Designing a minibinder for an acidic site on glutamyl-tRNA synthetase

How do you hold on to a surface where carboxylates and amides, both comfortable in water, lie alongside a hydrophobic patch? Covering the patch means crowding its polar neighbours, and a polar group that loses its water needs a new partner. That is the problem posed by our target, glutamyl-tRNA synthetase from Lactobacillaceae. Every structure here is a computer model, and every effect on binding is predicted rather than measured.

Here is the target sequence: MYQLHVKTKTKELVLTREEAPALENLLDALKVQRIDIQRNESDSEKLQKDWMNALVDFALRFWGSNGLTKKDVLAGVSAVDGYNEIMAAVVATLGYDDNDDDEGDDPKE

And here is our starting minibinder, 94 residues long: SLRERRARELERARAALEELIEEANRYPRIVPKSEEQRRKLRRLRGAFARAIRATRELISLYERQSEDPREYFLAFMRTAKANAEVRQAQRALQ

Predicted structure:
């Protein structure tokens, strides 16, 4: 289950998705990846804006718009927690969801 | 410049690491009242460990001044996933 918290003027919405990512979500996630890599090659305000827009476009299709506009998501999703929620869904969609869970690892390497 | 941006990002990553460690140290003081709460606290402890590890790897990346943009992307993905898991585990505990 995937969740995204969006604060509106009147309440906080919790958008949920039970289904695994579909092929249309992969197209949006690949765009996020491409722009993220490009923005790490140069200090470009355009690439930073394109990257944020790609994240929001991914989120709106992944969770469905729920009557929300792109502006609503940009204004209502927290810069840290909301970014992390969107990116976690992108990670799962791209297949980078490898389990490196070492919580039982005793010695540090 | 990209160098200046990465310097700011490194400072933010160092601050985030300190905050994660402080938050993580808050939870060992809670005595679980049930087996369900004990399991949720164990999950939360694991989530913090992964988030701290991912953040240390990101800091190392900035300190090495890697020029491989894919390394930054992978580090961002790992940290975002781990931080989201921390918040999910915190919410489940409440």
């Amino acid at each position: 289950m995937y969740q995204l918290h969006v604060k509106t003027k009147t309440k906080e919405l919790v958008l949920t998705r039970e289904e695994a990512p579909a092929l249309e979500n992969l197209l949006d996630a690949l765009k996020v990846q491409r722009i993220d890599i490009q923005r790490n090659e140069s200090d470009s305000e355009k690439l930073q804006k394109d990257w944020m827009n790609a994240l929001v476009d991914f989120a709106l299709r992944f969770w469905g718009s729920n009557g929300l506009t792109k502006k609503d998501v940009l204004a209502g999703v927290s810069a840290v927690d909301g970014y992390n929620e969107i990116m976690a869904a992108v990670v799962a969609t791209l297949g980078y969801d490898d389990n490196d869970d070492d919580e039982g690892d005793d010695p540090k390497e | 410049s990209l160098r200046e941006r990465r310097a700011r990002e490194l400072e933010r990553a160092r601050a985030a690491l300190e905050e994660l460690i402080e938050e993580a140290n808050r939870y060992p003081r809670i005595v679980p009242k049930s087996e369900e709460q004990r399991r949720k606290l164990r999950r939360l402890r694991g989530a913090f460990a992964r988030a701290i590890r991912a953040t240390r790897e990101l800091i190392s990346l900035y300190e090495r001044q890697s020029e491989d943009p894919r390394e930054y992307f992978l580090a961002f993905m790992r940290t975002a996933k781990a931080n989201a898991e921390v918040r999910q585990a915190q919410r489940a505990l409440q």

The binder's N-terminus and helix 1 meet the target from Arg39 to Asp43. Helix 3 provides most of the interface, crossing the target's Ile37, Met87, Val91, Leu94 and Tyr96 and reaching its acidic Asp81, Glu85 and Asp97. Mutations are always in the binder, and each mutant is built on and compared with the best design so far, which we call the baseline.

1. Following Ser1His, the binder is predicted to bind far less tightly. At the N-terminus, serine makes a backbone hydrogen bond to target Asp43, whereas histidine only rests against that residue. Farther away, binder Phe73 loses touch with target Met87. Giving up a polar anchor may be part of the cost, and we keep the starting design.

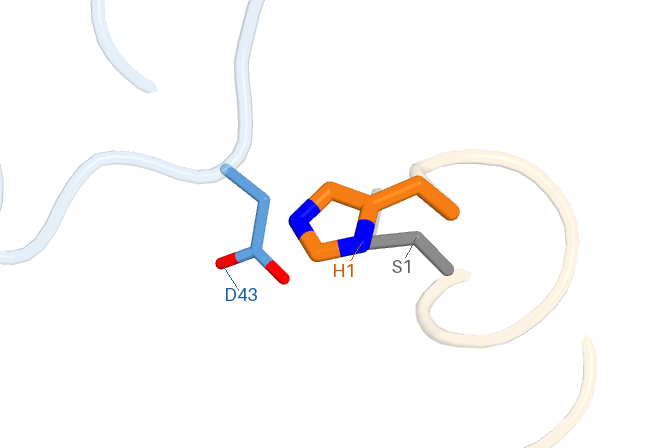
Ser1His beside target Asp43, with the old side chain gray, the new one orange and target residues blue. In every panel, a dashed line is a polar contact in that particular model; the description keeps to bonds found in a majority of the models.

2. The Pro69Leu mutant is expected to lose a great deal of affinity. Proline sits at the start of helix 3, against target Ile37, Asn40 and Glu41. With leucine, the model finds no reliable placement for the binder, so we have no new contacts to inspect. One possibility is that this corner cannot accommodate a longer, branched side chain.

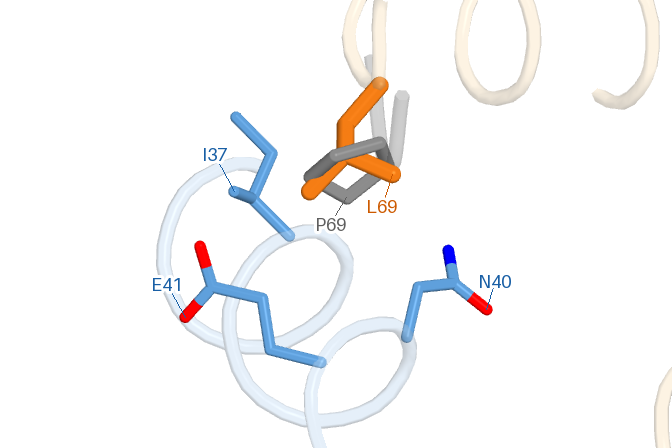
Pro69Leu with target Ile37, Asn40 and Glu41.

3. With Leu2Phe + Tyr72Phe + Leu74Ala + Met77Ser, predicted affinity sinks far below the baseline. On helix 3, position 72 lets go of target Asn40 and position 74 of target Tyr96. Where methionine covered target Met87, Val91 and Tyr96, serine reaches only Val91. On helix 1, the new phenylalanine leaves target Glu41 and Ser42 and just grazes Asn40. Thinner packing overall is a plausible cause, though we cannot single out one mutation.

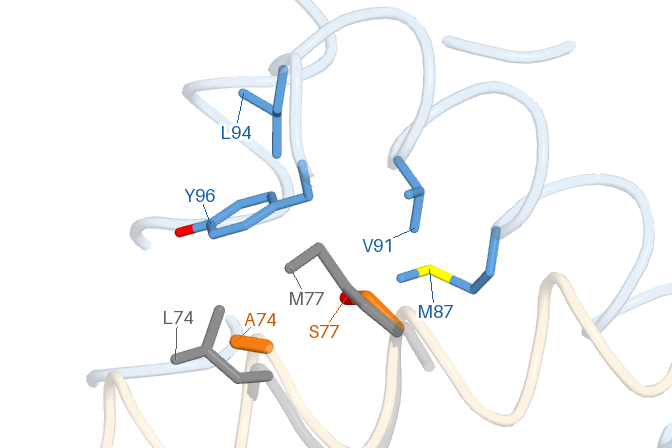
Met77Ser and Leu74Ala with target Met87, Val91, Leu94 and Tyr96.

4. When we assess Arg5Glu + Arg6Met + Arg50Lys + Phe73Tyr, computed binding is far weaker, and no dependable complex emerges. In the baseline, binder Arg5 forms a salt bridge with target Asp43, Arg6 hydrogen-bonds to the backbone of target Asn40, and Arg50 has no lasting partner. Binder Phe73 lies against a patch that includes target Ile37, Met87 and Leu94. Reversing a charge, removing a donor or burying a hydroxyl could each hurt.

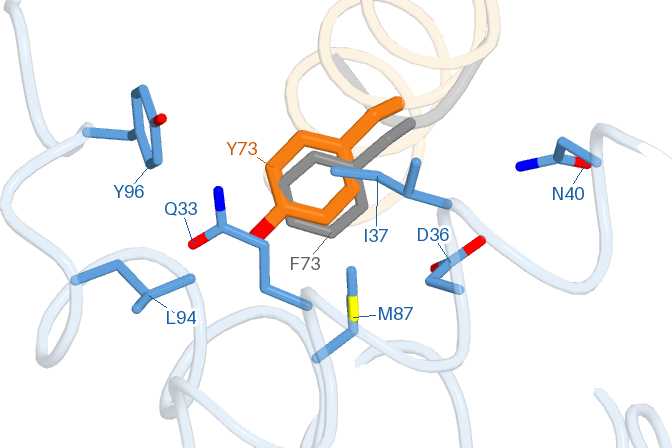
Phe73Tyr, laid onto the earlier design's pose, with target Gln33, Asp36, Ile37, Met87 and Leu94 among the residues drawn.

5. For Pro69Gly, the predicted binding outlook is positive. Proline's packing against target Ile37, Asn40 and Glu41 gives way to a backbone hydrogen bond with Glu41, and binder Lys81 adds a hydrogen bond to the backbone of target Asp97. Glycine has the amide hydrogen that proline lacks and takes up little room, which may let the start of helix 3 approach more closely. This mutant becomes the baseline.

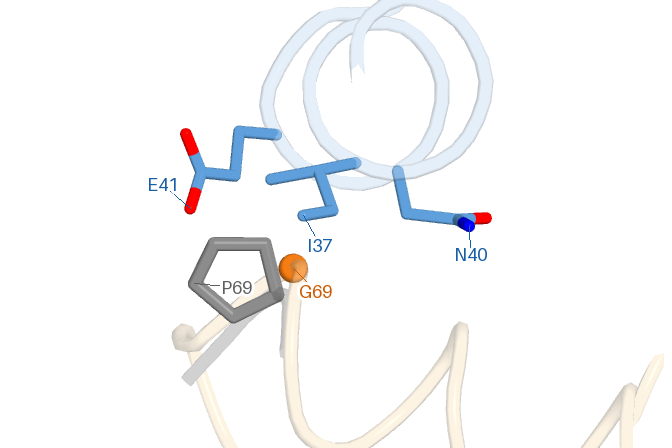
Pro69Gly with target Ile37, Asn40 and Glu41.

6. Next is Tyr72Ile, and relative to the baseline, modelled binding deteriorates. Both side chains rest on target Asn40 from helix 3, and binder Gly69 even gains a backbone hydrogen bond to that residue. The contacts do not explain the decline, and the baseline stands.

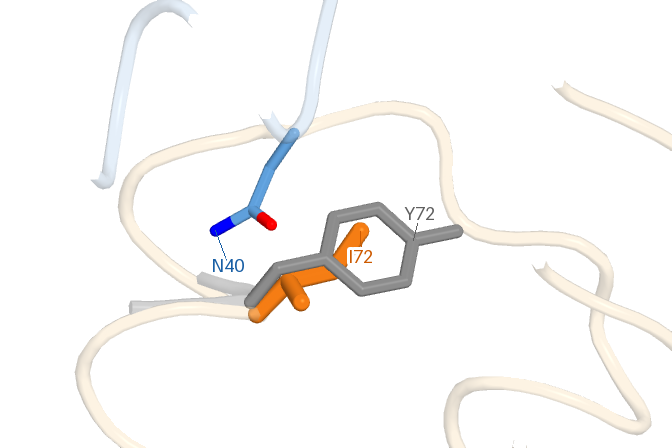
Tyr72Ile with target Asn40.

7. Following Arg26Ile, the binder is expected to bind about as tightly as the baseline. Neither side chain at this helix 1 position makes a lasting contact with the target, which fits the neutral result despite some shifts elsewhere in the interface. We do not carry the mutation forward.

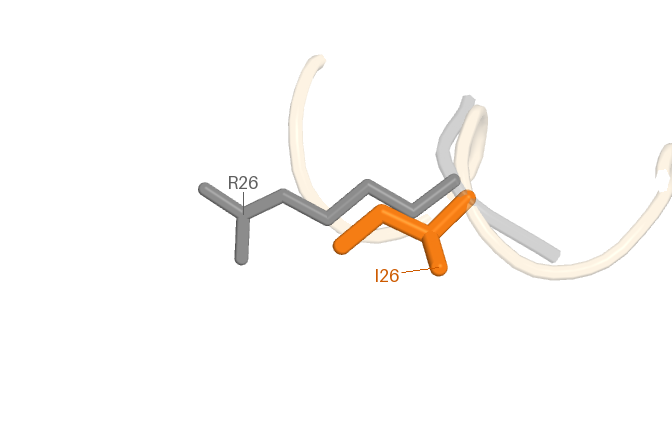
Arg26Ile, with no target residue close enough to be drawn.

8. The Arg43Lys + Tyr72Ile + Phe76Asp + Met77Ala mutant is predicted to gain affinity. On helix 3, position 76 trades packing on target Asn40 for a hydrogen bond to target Tyr83, although its carboxylate lies near target Asp36. Binder Ala77 keeps target Met87 but gives up Val91 and Tyr96, while binder Lys81 settles against target Ala88 and Val91. Binder Ile72 still meets target Asn40, and Lys43, on helix 2, brushes target Asp102. Smaller side chains may let helix 3 seat better. Notice that Tyr72Ile was unfavorable alone, so its companions either outweigh it or change its effect. All four mutations enter the new baseline.

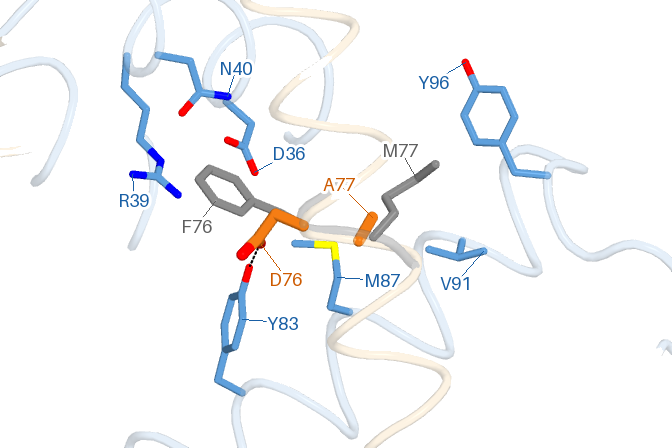
Met77Ala and Phe76Asp with target Asp36, Arg39, Asn40, Tyr83, Met87, Val91 and Tyr96.

9. With Leu2Phe + Arg42Met + Lys81Phe + Ala84Phe, computed affinity falls far below the baseline. The mutant has no trustworthy docked arrangement, so we can only consider what it replaces. Binder Leu2 lay against target Glu41 and Ser42, Arg42 against target Pro107, and Ala84 against target Asn84, while Lys81 paired with target Asp97. Added aromatic bulk and reduced positive charge are both reasonable suspects.

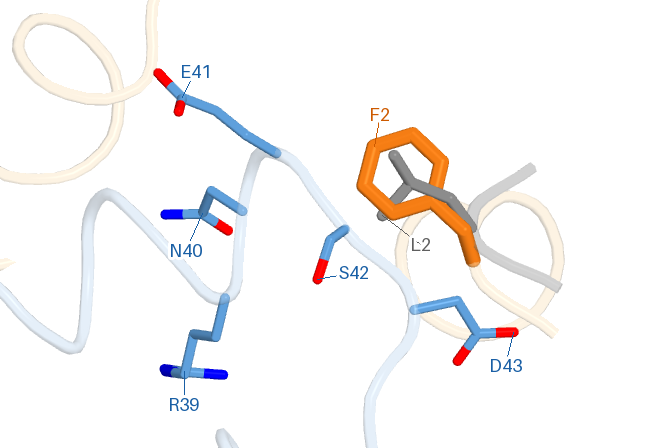
Leu2Phe with the target stretch from Arg39 to Asp43.

10. Assessed against the target, Leu2Trp + Arg45Met + Ala84Val + Arg87Glu is predicted to bind much less strongly. Tryptophan spreads across target Asn40 to Asp43, and valine adds target Glu85 and Ala88, while position 45 loses a faint touch on target Asp106 and Pro107. At position 87, however, a salt bridge to target Asp81 becomes a carboxylate facing both Asp81 and Glu85, and binder Arg91 loses its bridge to the latter. The extra packing apparently cannot compensate for that repulsion.

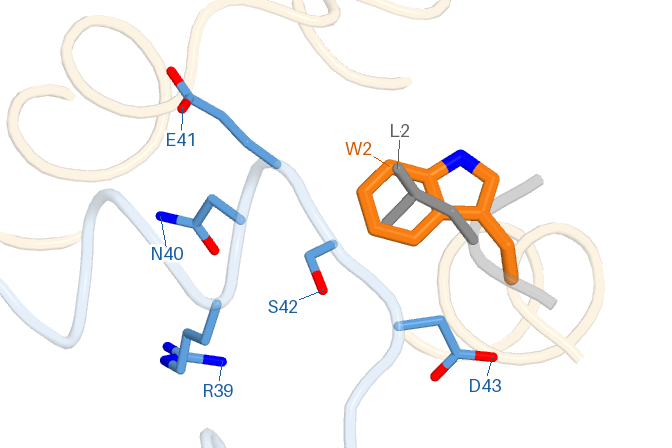
Leu2Trp with the target stretch from Arg39 to Asp43.

11. For Arg5Ala + Arg42Glu + Gly46Ala + Arg70His, the computed binding outlook is negative. Position 5 loses its hydrogen bond to the backbone of target Arg39, and position 42 leaves target Pro107. On helix 3, histidine preserves the packing on target Ile37 but not arginine's hydrogen bond to target Tyr96. Position 46 stays out of contact. The reach and charge of the arginines probably matter, although their contributions are not separated here.

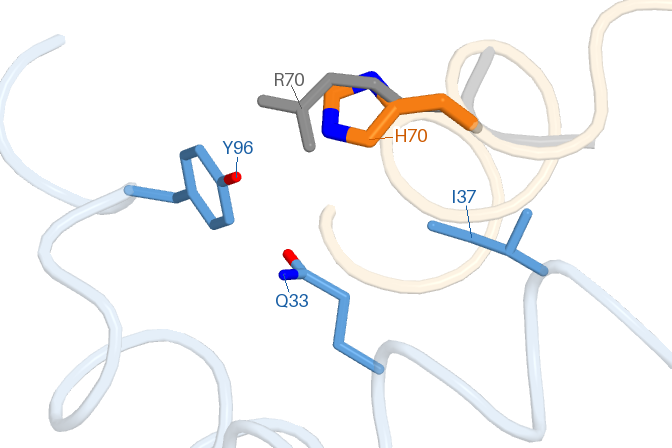
Arg70His with target Gln33, Ile37 and Tyr96.

12. We turn to Phe73Leu, where predicted binding deteriorates sharply. From helix 3, the phenyl ring spans target Gln33, Asp36, Ile37 and Leu94. Leucine retains the polar neighbours but loses the hydrophobic ones, Ile37 and Leu94. Because this mutation comes alone, we can assign the loss to it. Hydrophobicity by itself seems insufficient without the ring's length and flat face.

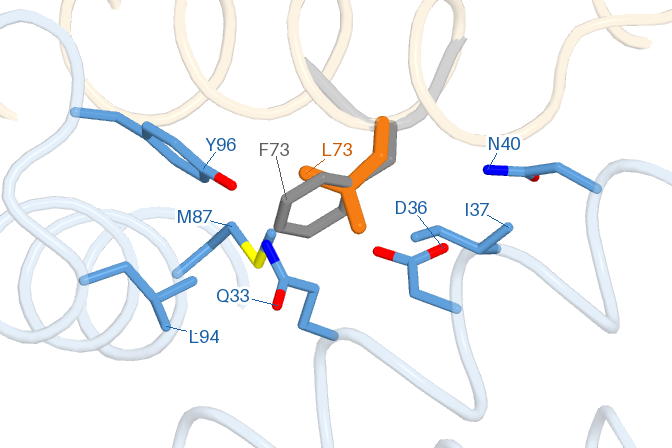
Phe73Leu with target Gln33, Asp36, Ile37, Asn40, Met87, Leu94 and Tyr96.

13. Following Arg6Gln + Lys43Arg + Arg50Met + Ala80Lys, the binder is expected to hold the target far less tightly. Glutamine fails to keep arginine's hydrogen bond to the backbone of target Asn40, and nearby binder Ser1 loses its bond to target Asp43. Both helix 2 positions leave target Asp102. Lysine at 80 adds target Tyr83 to alanine's partners, Asn84 and Met87, but may crowd helix 3. The damage could come from any of the three helices.

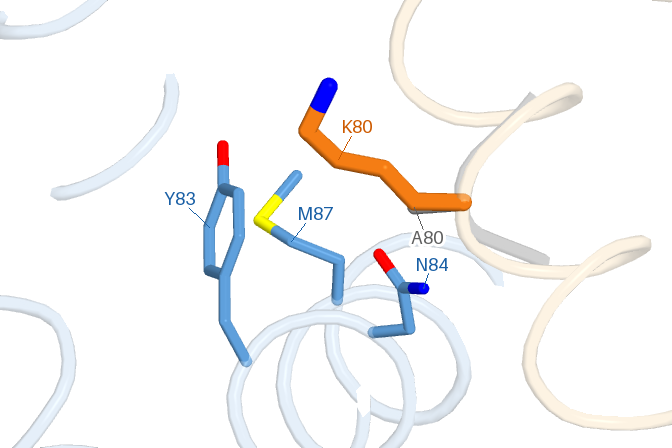
Ala80Lys with target Tyr83, Asn84 and Met87.

14. The Ser1Glu + Arg42Asn + Gly46Ile + Lys81Glu mutant is predicted to lose affinity. Position 1 retains its backbone hydrogen bond to target Asp43, position 46 remains unengaged, and position 42 releases target Pro107. Glutamate at 81 still touches target Ala88, but it loses Val91 and puts a negative charge beside Asp97, lysine's former salt-bridge partner. That reversal is the most evident chemical explanation, though it is not tested alone.

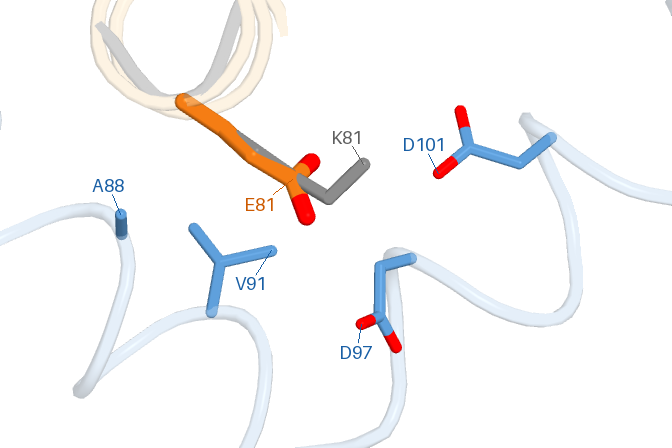
Lys81Glu with target Ala88, Val91, Asp97 and Asp101.

15. With Glu22Ala + Gly69Pro + Ile72Tyr + Ala77Pro, expected affinity drops far below the baseline, and the model cannot place the binder with any certainty. Binder Glu22 had no stable contact to lose, but Gly69 hydrogen-bonded to target Asn40 and Glu41, Ile72 touched target Asn40, and Ala77 touched target Met87. Proline removes the backbone donor at 69 and, at 77, may well distort helix 3.

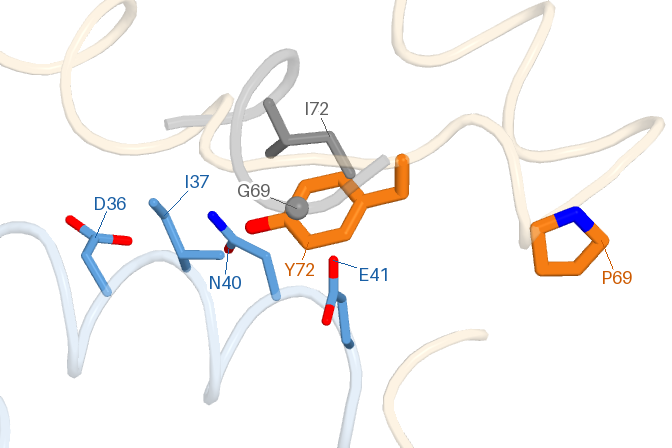
Gly69Pro and Ile72Tyr, laid onto the earlier design's pose, with target Asp36, Ile37, Asn40 and Glu41.

16. When we assess Lys43Glu + Gly69Pro + Ile72Tyr + Asp76His, modelled binding is much weaker than the baseline's. Proline leans on target Ile37 without glycine's hydrogen bonds to Asn40 and Glu41, and tyrosine only skims target Asn40. Histidine forfeits the bond to target Tyr83, and position 43 loses its light contact with target Asp102. Binder Arg6 also releases the target backbone. Together, these changes suggest that the hydrogen-bond network matters more than relieving the repulsion near target Asp36.

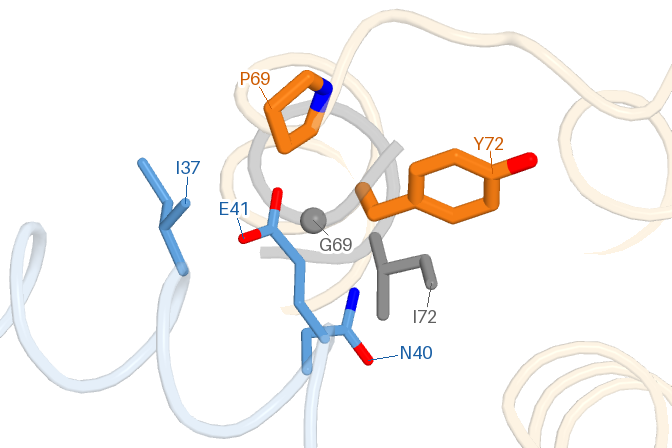
Gly69Pro and Ile72Tyr with target Ile37, Asn40 and Glu41.

17. For Ala80Met, the predicted outlook is negative. Methionine keeps alanine's contacts with target Asn84 and Met87 and extends to Trp51. One turn back along helix 3, binder Asp76 exchanges its hydrogen bond to target Tyr83 for a salt bridge to target Arg39. The larger side chain may disturb how the helix sits, so touching more of the target need not help.

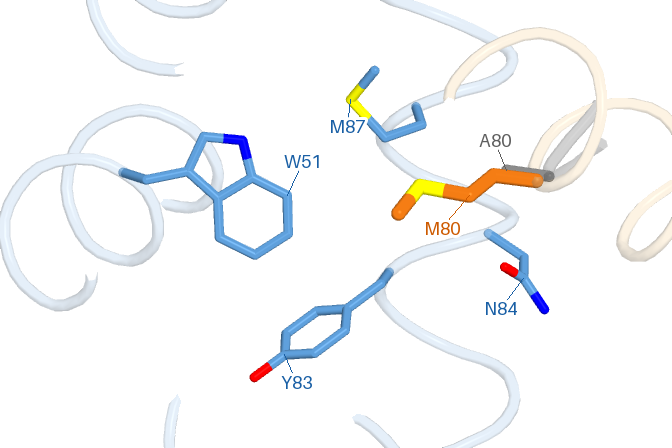
Ala80Met with target Trp51, Tyr83, Asn84 and Met87.

18. Next is Arg5Glu + Arg70His + Asn83Asp + Arg91Ile, and computed binding deteriorates greatly. Position 5 loses its hydrogen bond to the backbone of target Arg39, and position 70 its bond to target Tyr96. Isoleucine at 91 gives up both the packing on target His5 and the salt bridge to target Glu85. Position 83 only brushes target Asn84, before and after. Lost arginine contacts and a more negative binder probably combine poorly with this acidic surface.

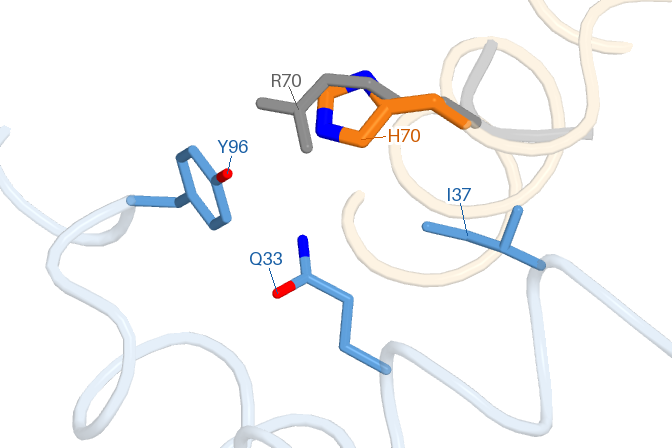
Arg70His with target Gln33, Ile37 and Tyr96.

The best design overall is therefore mutant 8, carrying Arg43Lys + Pro69Gly + Tyr72Ile + Phe76Asp + Met77Ala. It is predicted to bind far better than the starting design, and its interface is modelled with confidence.

Here is its sequence: SLRERRARELERARAALEELIEEANRYPRIVPKSEEQRRKLRKLRGAFARAIRATRELISLYERQSEDGREIFLADARTAKANAEVRQAQRALQ

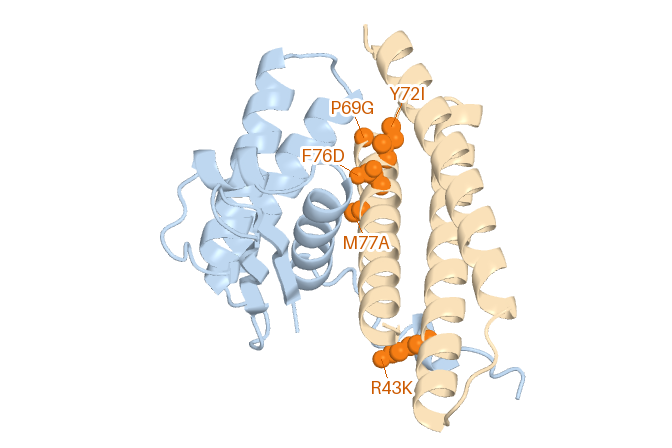
The whole final complex, with the target pale blue, the binder pale orange and the side chains that differ from the start as orange spheres.

So what does this target want from a binder? The predictions favor an interface carried by helix 3, and single mutations give the clearest guidance. They favor glycine at 69, whose backbone bonds to target Asn40 and Glu41, phenylalanine at 73 to reach target Ile37 and Leu94, and a small alanine at 80. At the N-terminus, serine is preferred to histidine beside target Asp43. Binder Ile72, Asp76 and Ala77 are supported as a group, together with Lys43, with the aspartate bonding to target Tyr83.

The combined mutants suggest long, basic side chains around that core. Binder Lys81, Arg87 and Arg91 pair with target Asp97, Asp81 and Glu85, respectively, while binder Arg5, Arg6 and Arg70 supply hydrogen bonds. The predictions argue against acids at 5, 81 and 87, proline or leucine at 69, leucine at 73, and extra bulk at 80, even when that bulk makes new contacts.